Editing a nanobody against a Leptolyngbyaceae O-methyltransferase domain-containing protein

The target is an O-methyltransferase domain-containing protein from Leptolyngbyaceae.

Target sequence: MKIEDRVTLHKVVVQDLPIHRYSAATSLLVMHFLPDDGTKLDYLKAIAVRLQPGSPFVLVDAHGDKQSEVFKRLVDGWKKRAQMAGMESQRLSELADGVWQHIQCISEERTLELLAQAGFTKITRFYTGFIFAGWFAFAE

Starting nanobody, numbered sequentially rather than by an antibody scheme: EVQLVESGGGLVQAGESLRLSCAASGSIASMVLVGWYRQPPGKQREGVAAIFIDGFEDYAESVKGRFAISKANAKNTVYLQMNSLRPEDTAVYYCKVLYKSTEYWGQGTQVTVSS

A model of the two together, with the target as the first chain:
């Protein structure tokens, strides 16, 4: 038995999940809670491997540098927009604090890198809303 | 490093139920994929059920409707409820997690279903 045959067998055993393949997927406001220590990439890879080749994927996530002045301005803009839509100031403060404490944002550049590493192609940004962005991509 | 310990296996009669538990040394809330696999006697390991970090559950067709995967994040424990057991469910059952691009496996627990 060649070393190549053993490597191929090992890869097959490692990849006996997922059980089903799907024709589309979305990730809406989930990945930004995961750390960028391999966990975000694992999440994207787990989605990609469960998609039929050529299937669409939509990712909507908070992004940017939480410490930057731009990010802070965007959070403030989001608060004012929600206030204009009728949300109470106390609830707005609680939501913004919750988002701030729990999200683990990365840049758009890093998001595109992770998507590509997970096997997605034709990655297109289609949405921008304050700190949130949306990308459309296709499984290989 | 993640350590996984399965429990709850044993010998049961066809039609009975068992619940398997998998205690993890790390936070399962951060684990992208947690799943149960089994290796029947003389066969290759096969997937049984998986639960993803976003709550999506997937099952092998042979166990759909009979088995249910769940997790208790506060207890760092994953469960497999196995109902209406059949002799063909006899296998060593393994817990697996995917964490920081590494797969971690438990030691396995034997489930034997007699006619």
């Amino acid at each position: 038995m060649k070393i190549e045959d053993r490597v191929t067998l090992h890869k097959v055993v490692v990849q006996d999940l997922p059980i089903h393949r799907y024709s589309a997927a979305t990730s809406l406001l989930v990945m930004h809670f995961l750390p960028d220590d391999g966990t975000k990439l694992d999440y994207l890879k787990a989605i990609a491997v469960r998609l039929q080749p050529g299937s669409p994927f939509v990712l909507v996530d908070a992004h940017g540098d939480k410490q930057s002045e731009v990010f802070k301005r965007l959070v403030d803009g989001w608060k004012k927009r929600a206030q204009m839509a009728g949300m109470e100031s106390q609830r707005l403060s609680e939501l913004a604090d919750g988002v701030w404490q729990h999200i683990q944002c990365i840049s758009e550049e890093r998001t595109l890198e992770l998507l590509a590493q997970a096997g997605f192609t034709k990655i297109t940004r289609f949405y921008t809303g304050f700190i949130f962005a949306g990308w459309f991509a296709f499984a290989e | 490093e993640v350590q996984l310990v399965e429990s709850g296996g044993g010998l049961v009669q066809a039609g009975e139920s068992l619940r398997l538990s998998c205690a993890a040394s790390g936070s399962i809330a951060s684990m992208v994929l947690v799943g149960w696999y089994r290796q029947p006697p003389g066969k290759q390991r096969e997937g049984v059920a998986a639960i993803f970090i976003d709550g999506f559950e997937d099952y092998a067709e042979s166990v759909k409707g009979r088995f249910a995967i769940s997790k208790a994040n506060a207890k760092n424990t994953v469960y497999l409820q196995m109902n209406s057991l059949r002799p063909e469910d006899t296998a060593v059952y393994y817990c697996k997690v995917l964490y920081k691009s590494t797969e971690y496996w438990g030691q396995g627990t034997q489930v034997t279903v007699s006619s």

Every structure and binding outcome here is a computational prediction, and none comes from an experiment.

Trial 1. Do p.Val32Met, p.Phe52Gln, p.Ile53Leu and p.Asp54Phe together make the binder stick better to the target?

Prediction: No, they make binding worse. In the starting design, binder Val32 rests against target Thr39, Asp42 and Tyr43. In the binder's CDR2 loop, Phe52 meets target Ala46 and Arg50, Ile53 meets target Leu34 and Tyr43, and Asp54 meets target Val30. The variant cannot be placed reliably, and no single edit can be blamed. The starting design remains the incumbent, the best so far.

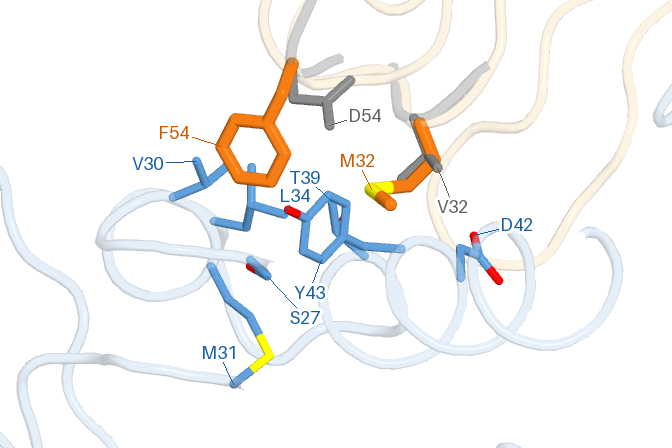
Edits p.Val32Met and p.Asp54Phe laid onto the earlier pose, with old side chains gray, new ones orange, and target residues, including Val30, Thr39 and Tyr43, blue. The close-ups each come from a single predicted structure, whose polar contacts are dashed; only those that persist from model to model count as bonds in the text.

Trial 2. Would p.Phe56Tyr hurt the binder's grip on the target?

Prediction: Yes, it would weaken binding. Binder Phe56, in CDR2, lies against target Tyr22. Tyrosine adds only a hydroxyl, so the site may lack room or a partner for that polar group, though there is no dependable pose to confirm this. The edit is dropped.

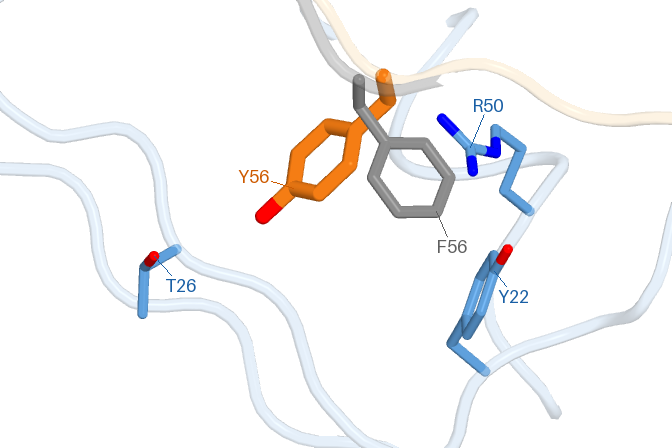
Edit p.Phe56Tyr beside target Tyr22, Thr26 and Arg50.

Trial 3. With p.Leu98Arg and p.Ser101Lys, is binding tightened or loosened?

Prediction: Loosened, by the look of it. Both binder residues belong to CDR3 and engage target Asp42, Leu98 by packing and Ser101 by backbone and side-chain hydrogen bonds. Positive charges might seem to suit an aspartate, but these long side chains may spoil a close fit. Their new contacts are uncertain, and the incumbent stays.

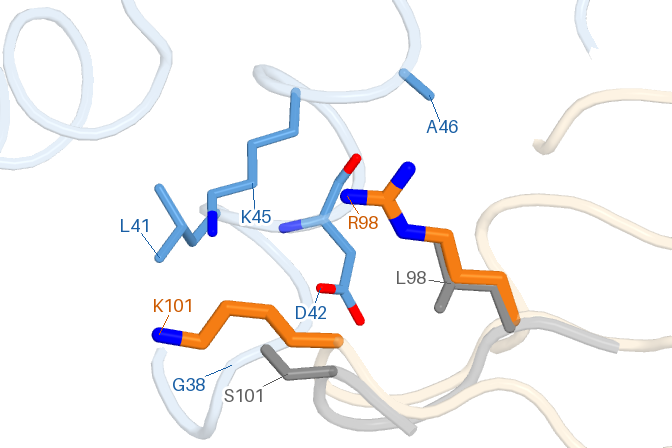
Edits p.Leu98Arg and p.Ser101Lys on the earlier pose, near target Gly38, Asp42 and Lys45.

Trial 4. Does the binder hold the target better with p.Phe52Leu and p.Lys100Arg?

Prediction: Yes, binding improves. The smaller binder Leu52 keeps contact with target Ala46 but leaves Arg50. Binder Arg100, in CDR3, preserves the packing and salt bridge with target Asp37 while losing a backbone hydrogen bond to Asp42. The binder also moves, and its Asp58 and Glu61 lose hydrogen bonds to the target's His20 side chain. These losses do not explain the gain, and neither edit is tested alone. Both are carried forward.

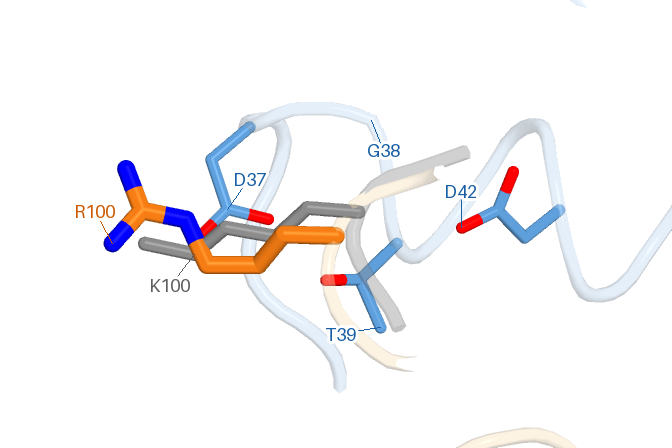
Edit p.Lys100Arg beside target Asp37, Gly38, Thr39 and Asp42.

Trial 5. Would p.Phe56Ile with p.Asp58Ser weaken the binder's hold?

Prediction: Yes, severely. In the incumbent's CDR2, Phe56 touches target Tyr22, while Asp58 hydrogen-bonds to that tyrosine and forms salt bridges with target Arg21 and Arg50. No convincing pose emerges for the variant. Losing the aromatic ring, the negative charge or both could account for the result, and neither edit is kept.

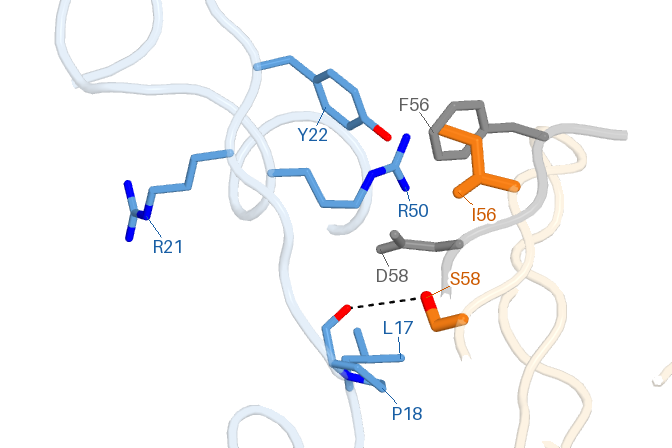
Edits p.Phe56Ile and p.Asp58Ser beside target Arg21, Tyr22 and Arg50.

Trial 6. Do p.Val32Tyr and p.Arg100Lys tighten or loosen binding?

Prediction: They appear to loosen it greatly. Binder Val32, in CDR1, sits against target Thr39, Asp42 and Tyr43, where tyrosine may be too bulky. Lysine at binder position 100 pairs with target Asp37 in the starting design, which makes the tyrosine the likelier cause, but the edits are not separated and the variant's placement is unresolved. The incumbent stands.

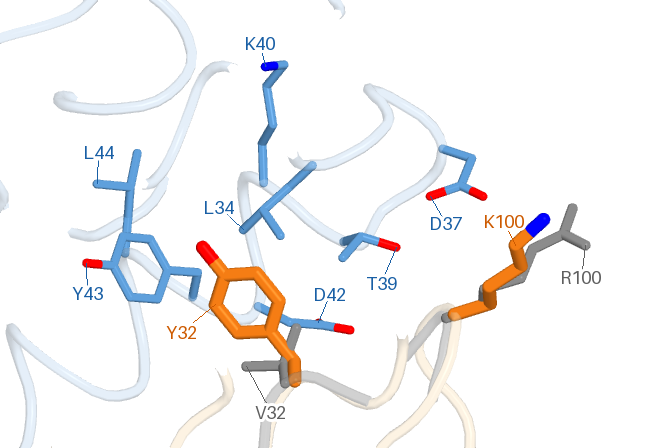
Edits p.Val32Tyr and p.Arg100Lys on the earlier pose, near target Asp37, Thr39, Asp42 and Tyr43.

Trial 7. Does p.Val32Asn make the binder stick better?

Prediction: No, it makes binding much worse. Asparagine is close to valine in size but polar, which suggests that the patch formed by target Thr39, Asp42 and Tyr43 prefers a compact, nonpolar partner. The variant gives no trustworthy pose, and the binder keeps Val32.

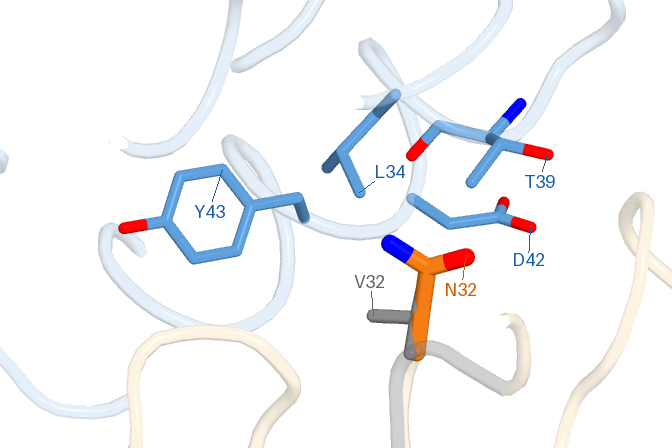
Edit p.Val32Asn on the earlier pose, near target Leu34, Thr39, Asp42 and Tyr43.

Trial 8. Would p.Phe56Ile and p.Glu103Tyr hurt the binder's grip?

Prediction: Yes, they would weaken it sharply. Binder Glu103, in CDR3, has no consistent target contact in the incumbent, whereas binder Phe56 leans on target Tyr22. Lost ring packing is a plausible cause, although the new contacts are unknown and the added tyrosine could also matter. Both edits are discarded.

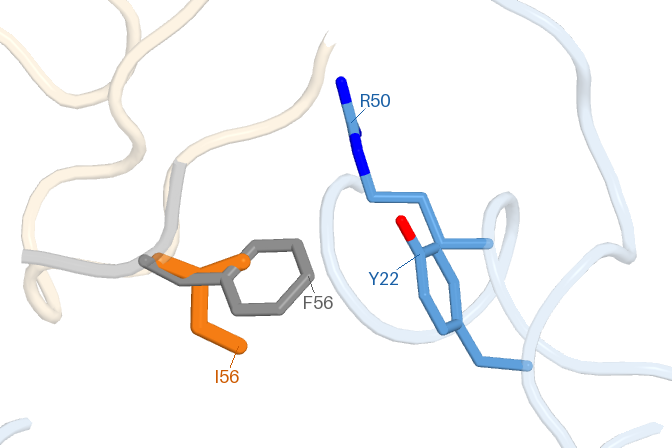
Edit p.Phe56Ile on the earlier pose, near target Tyr22 and Arg50.

Trial 9. With p.Tyr99Trp, is binding tightened or loosened?

Prediction: Tightened, by the look of it. Neither side chain at this CDR3 position makes lasting contact with the target, but binder framework residue Gln44 now touches target Val13. The larger ring may act indirectly by settling the loop, as no contact of its own explains the gain. Trp99 joins the incumbent.

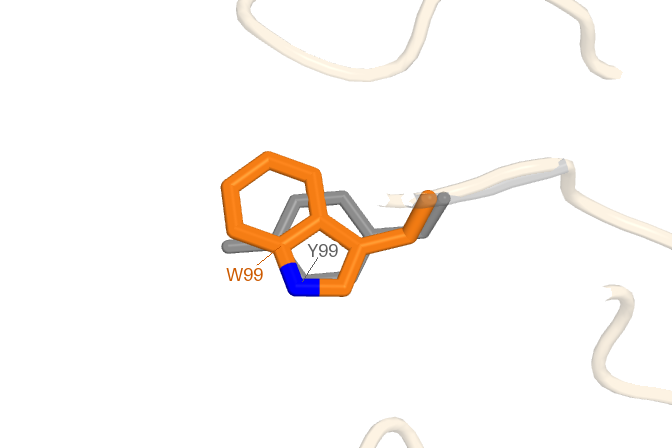
Edit p.Tyr99Trp, with no target residue near enough to be drawn.

Trial 10. Do p.Ile28Val, p.Ala29Ser, p.Ser30Ile and p.Asp54Ser help the binder stick?

Prediction: Yes, they improve binding. In CDR1, positions 28 and 29 have no stable target contact before or after. Binder Ser30 only grazes target Thr39, whereas Ile30 lays a nonpolar side chain against target Pro35. Binder Ser54 still meets target Val30 and Tyr43, without the aspartate's hydrogen bond to Tyr43.

The binder also repositions. Its Leu33 reaches target Arg50, and its Asp58 meets target Ile19 and hydrogen-bonds to the His20 backbone. Meanwhile, binder Val32 leaves target Thr39, and binder Tyr37 loses its packing with target Val14 and its hydrogen bond to Asp16. The credit belongs to the four edits as a group, and all are carried forward.

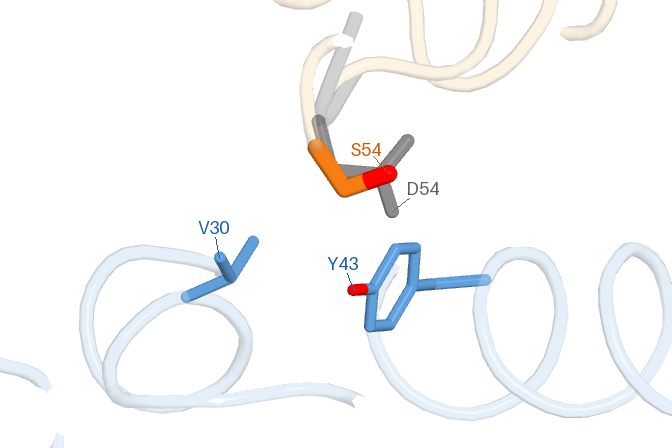
Edit p.Asp54Ser beside target Val30 and Tyr43.

Trial 11. Would p.Leu33Trp with p.Leu52Tyr harm the binder's hold?

Prediction: Yes, by a wide margin. Binder Leu33 rests on target Arg50, and binder Leu52 now lies against target Tyr43. Two large aromatic side chains may crowd this helical surface, though the variant has no reliable pose to show it. The incumbent keeps both leucines.

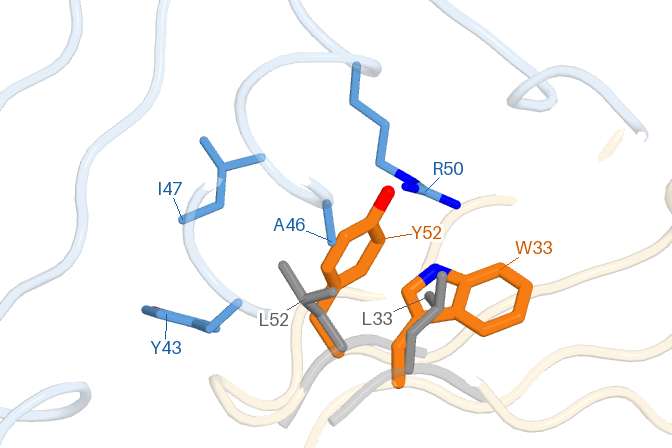
Edits p.Leu33Trp and p.Leu52Tyr on the earlier pose, near target Tyr43, Ala46, Ile47 and Arg50.

Trial 12. With p.Leu52Asn and p.Phe56Leu, is binding tighter or looser?

Prediction: Much looser, it seems. One edit puts a polar amide where the binder meets target Tyr43, and the other removes the ring facing target Tyr22. Either could undermine nonpolar packing, but the new arrangement is unclear. The incumbent is unchanged.

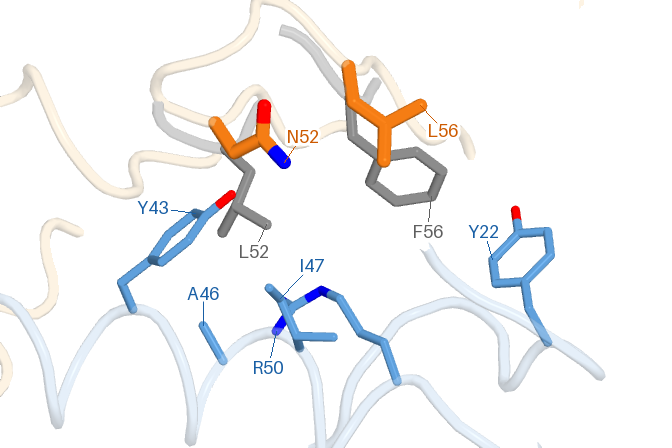
Edits p.Leu52Asn and p.Phe56Leu on the earlier pose, near target Tyr22, Tyr43 and Arg50.

Trial 13. Does the binder stick better with p.Phe56Ile and p.Ser101Lys?

Prediction: No, binding is far worse. The binder gives up both the ring against target Tyr22 and the hydroxyl bonded to target Asp42, and it finds no clear placement. Each edit also appears in an earlier losing variant, but neither is tried alone. Both are dropped.

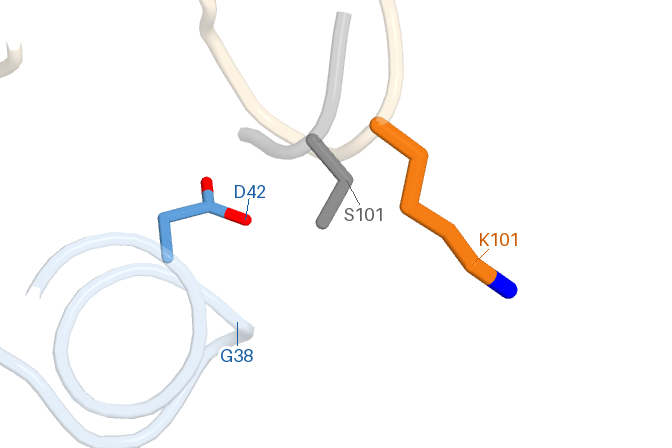
Edit p.Ser101Lys on the earlier pose, near target Gly38 and Asp42.

Trial 14. Would p.Ile30Leu, p.Leu33Pro, p.Ser54Gly and p.Ser101Asn hurt the binder's grip?

Prediction: Yes, they would weaken it greatly. In the incumbent, Ile30 touches target Pro35, Leu33 touches target Arg50, Ser54 meets target Val30 and Tyr43, and Ser101 bonds to target Asp42. Proline restricts a backbone and glycine frees it, so loop shape may suffer along with these contacts. Without a credible pose the cause stays open, and the incumbent remains.

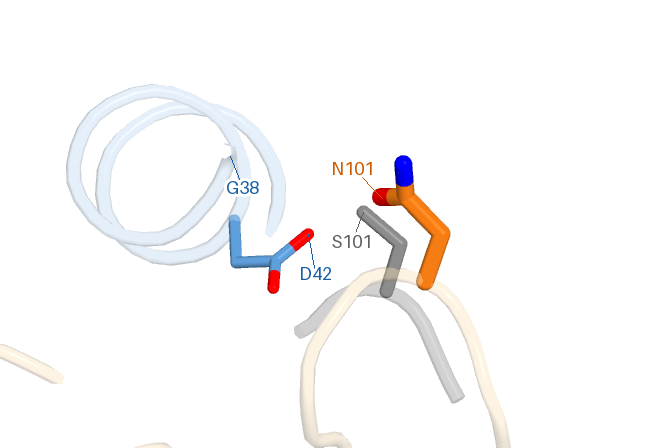
Edit p.Ser101Asn on the earlier pose, near target Gly38 and Asp42.

Trial 15. With p.Leu52Val, is binding tightened or loosened?

Prediction: Loosened, by the look of it. Binder Val52 touches target Tyr43 just as leucine does, so no lost partner explains the drop. The shorter side chain may simply fill the space less well. Leu52 is retained.

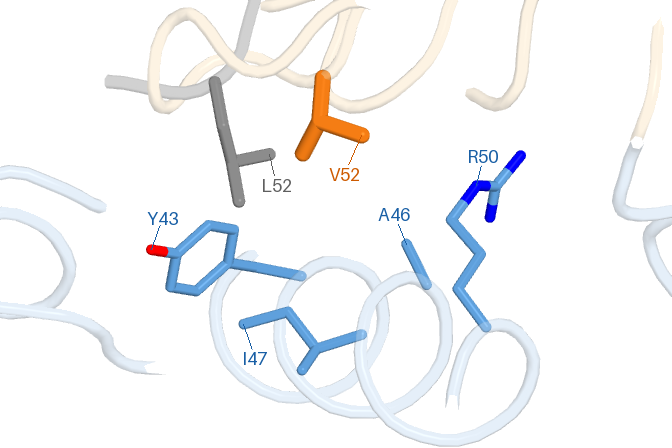
Edit p.Leu52Val beside target Tyr43, Ala46, Ile47 and Arg50.

The best design overall is the incumbent from trial 10, carrying p.Ile28Val, p.Ala29Ser, p.Ser30Ile, p.Phe52Leu, p.Asp54Ser, p.Tyr99Trp and p.Lys100Arg. It is predicted to bind far better than the starting design, and its interface is modelled with confidence.

Final sequence: EVQLVESGGGLVQAGESLRLSCAASGSVSIMVLVGWYRQPPGKQREGVAAILISGFEDYAESVKGRFAISKANAKNTVYLQMNSLRPEDTAVYYCKVLWRSTEYWGQGTQVTVSS

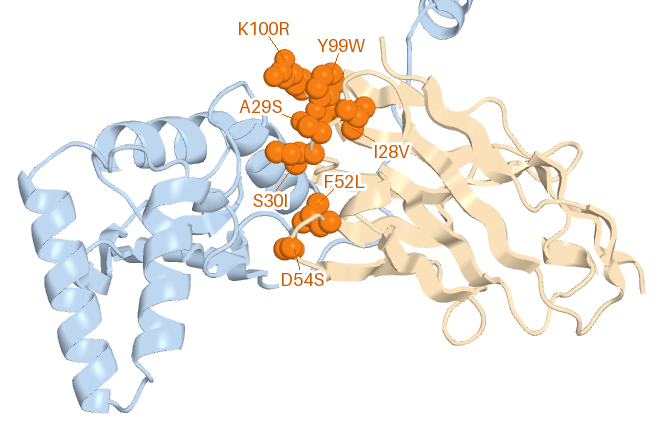
The whole final complex, with the target pale blue, the binder pale orange, and side chains that differ from the start as orange spheres.

For this target, the predictions favor nonpolar side chains of moderate size around its Tyr43, supplied by binder Val32, Leu52 and Ile53, and a plain aromatic ring, binder Phe56, against its Tyr22. Single edits support valine over asparagine at 32, leucine over valine at 52, and phenylalanine over tyrosine at 56. They also support binder Trp99, apparently an indirect benefit. Binder Ile30, Leu33 and Ser54 extend the packing to target Pro35, Arg50 and Val30 respectively, though they are tested only in combinations.

The favored polar contacts flank that packing. Binder Asp58 hydrogen-bonds to target His20 and Tyr22, and binder Glu61 also bonds to His20. The positive binder Arg100 pairs with target Asp37, while its backbone and the small binder Ser101 hydrogen-bond to target Asp42, with binder Leu98 alongside.

The predictions argue against a polar amide at binder position 32, a shorter side chain at 52 and an added hydroxyl at 56. Less certainly, because the edits come in groups, they also disfavor bulky rings at 32 and 33, polar residues at 52, removing the ring at 56 or the charge at 58, and long positive side chains at 98 and 101.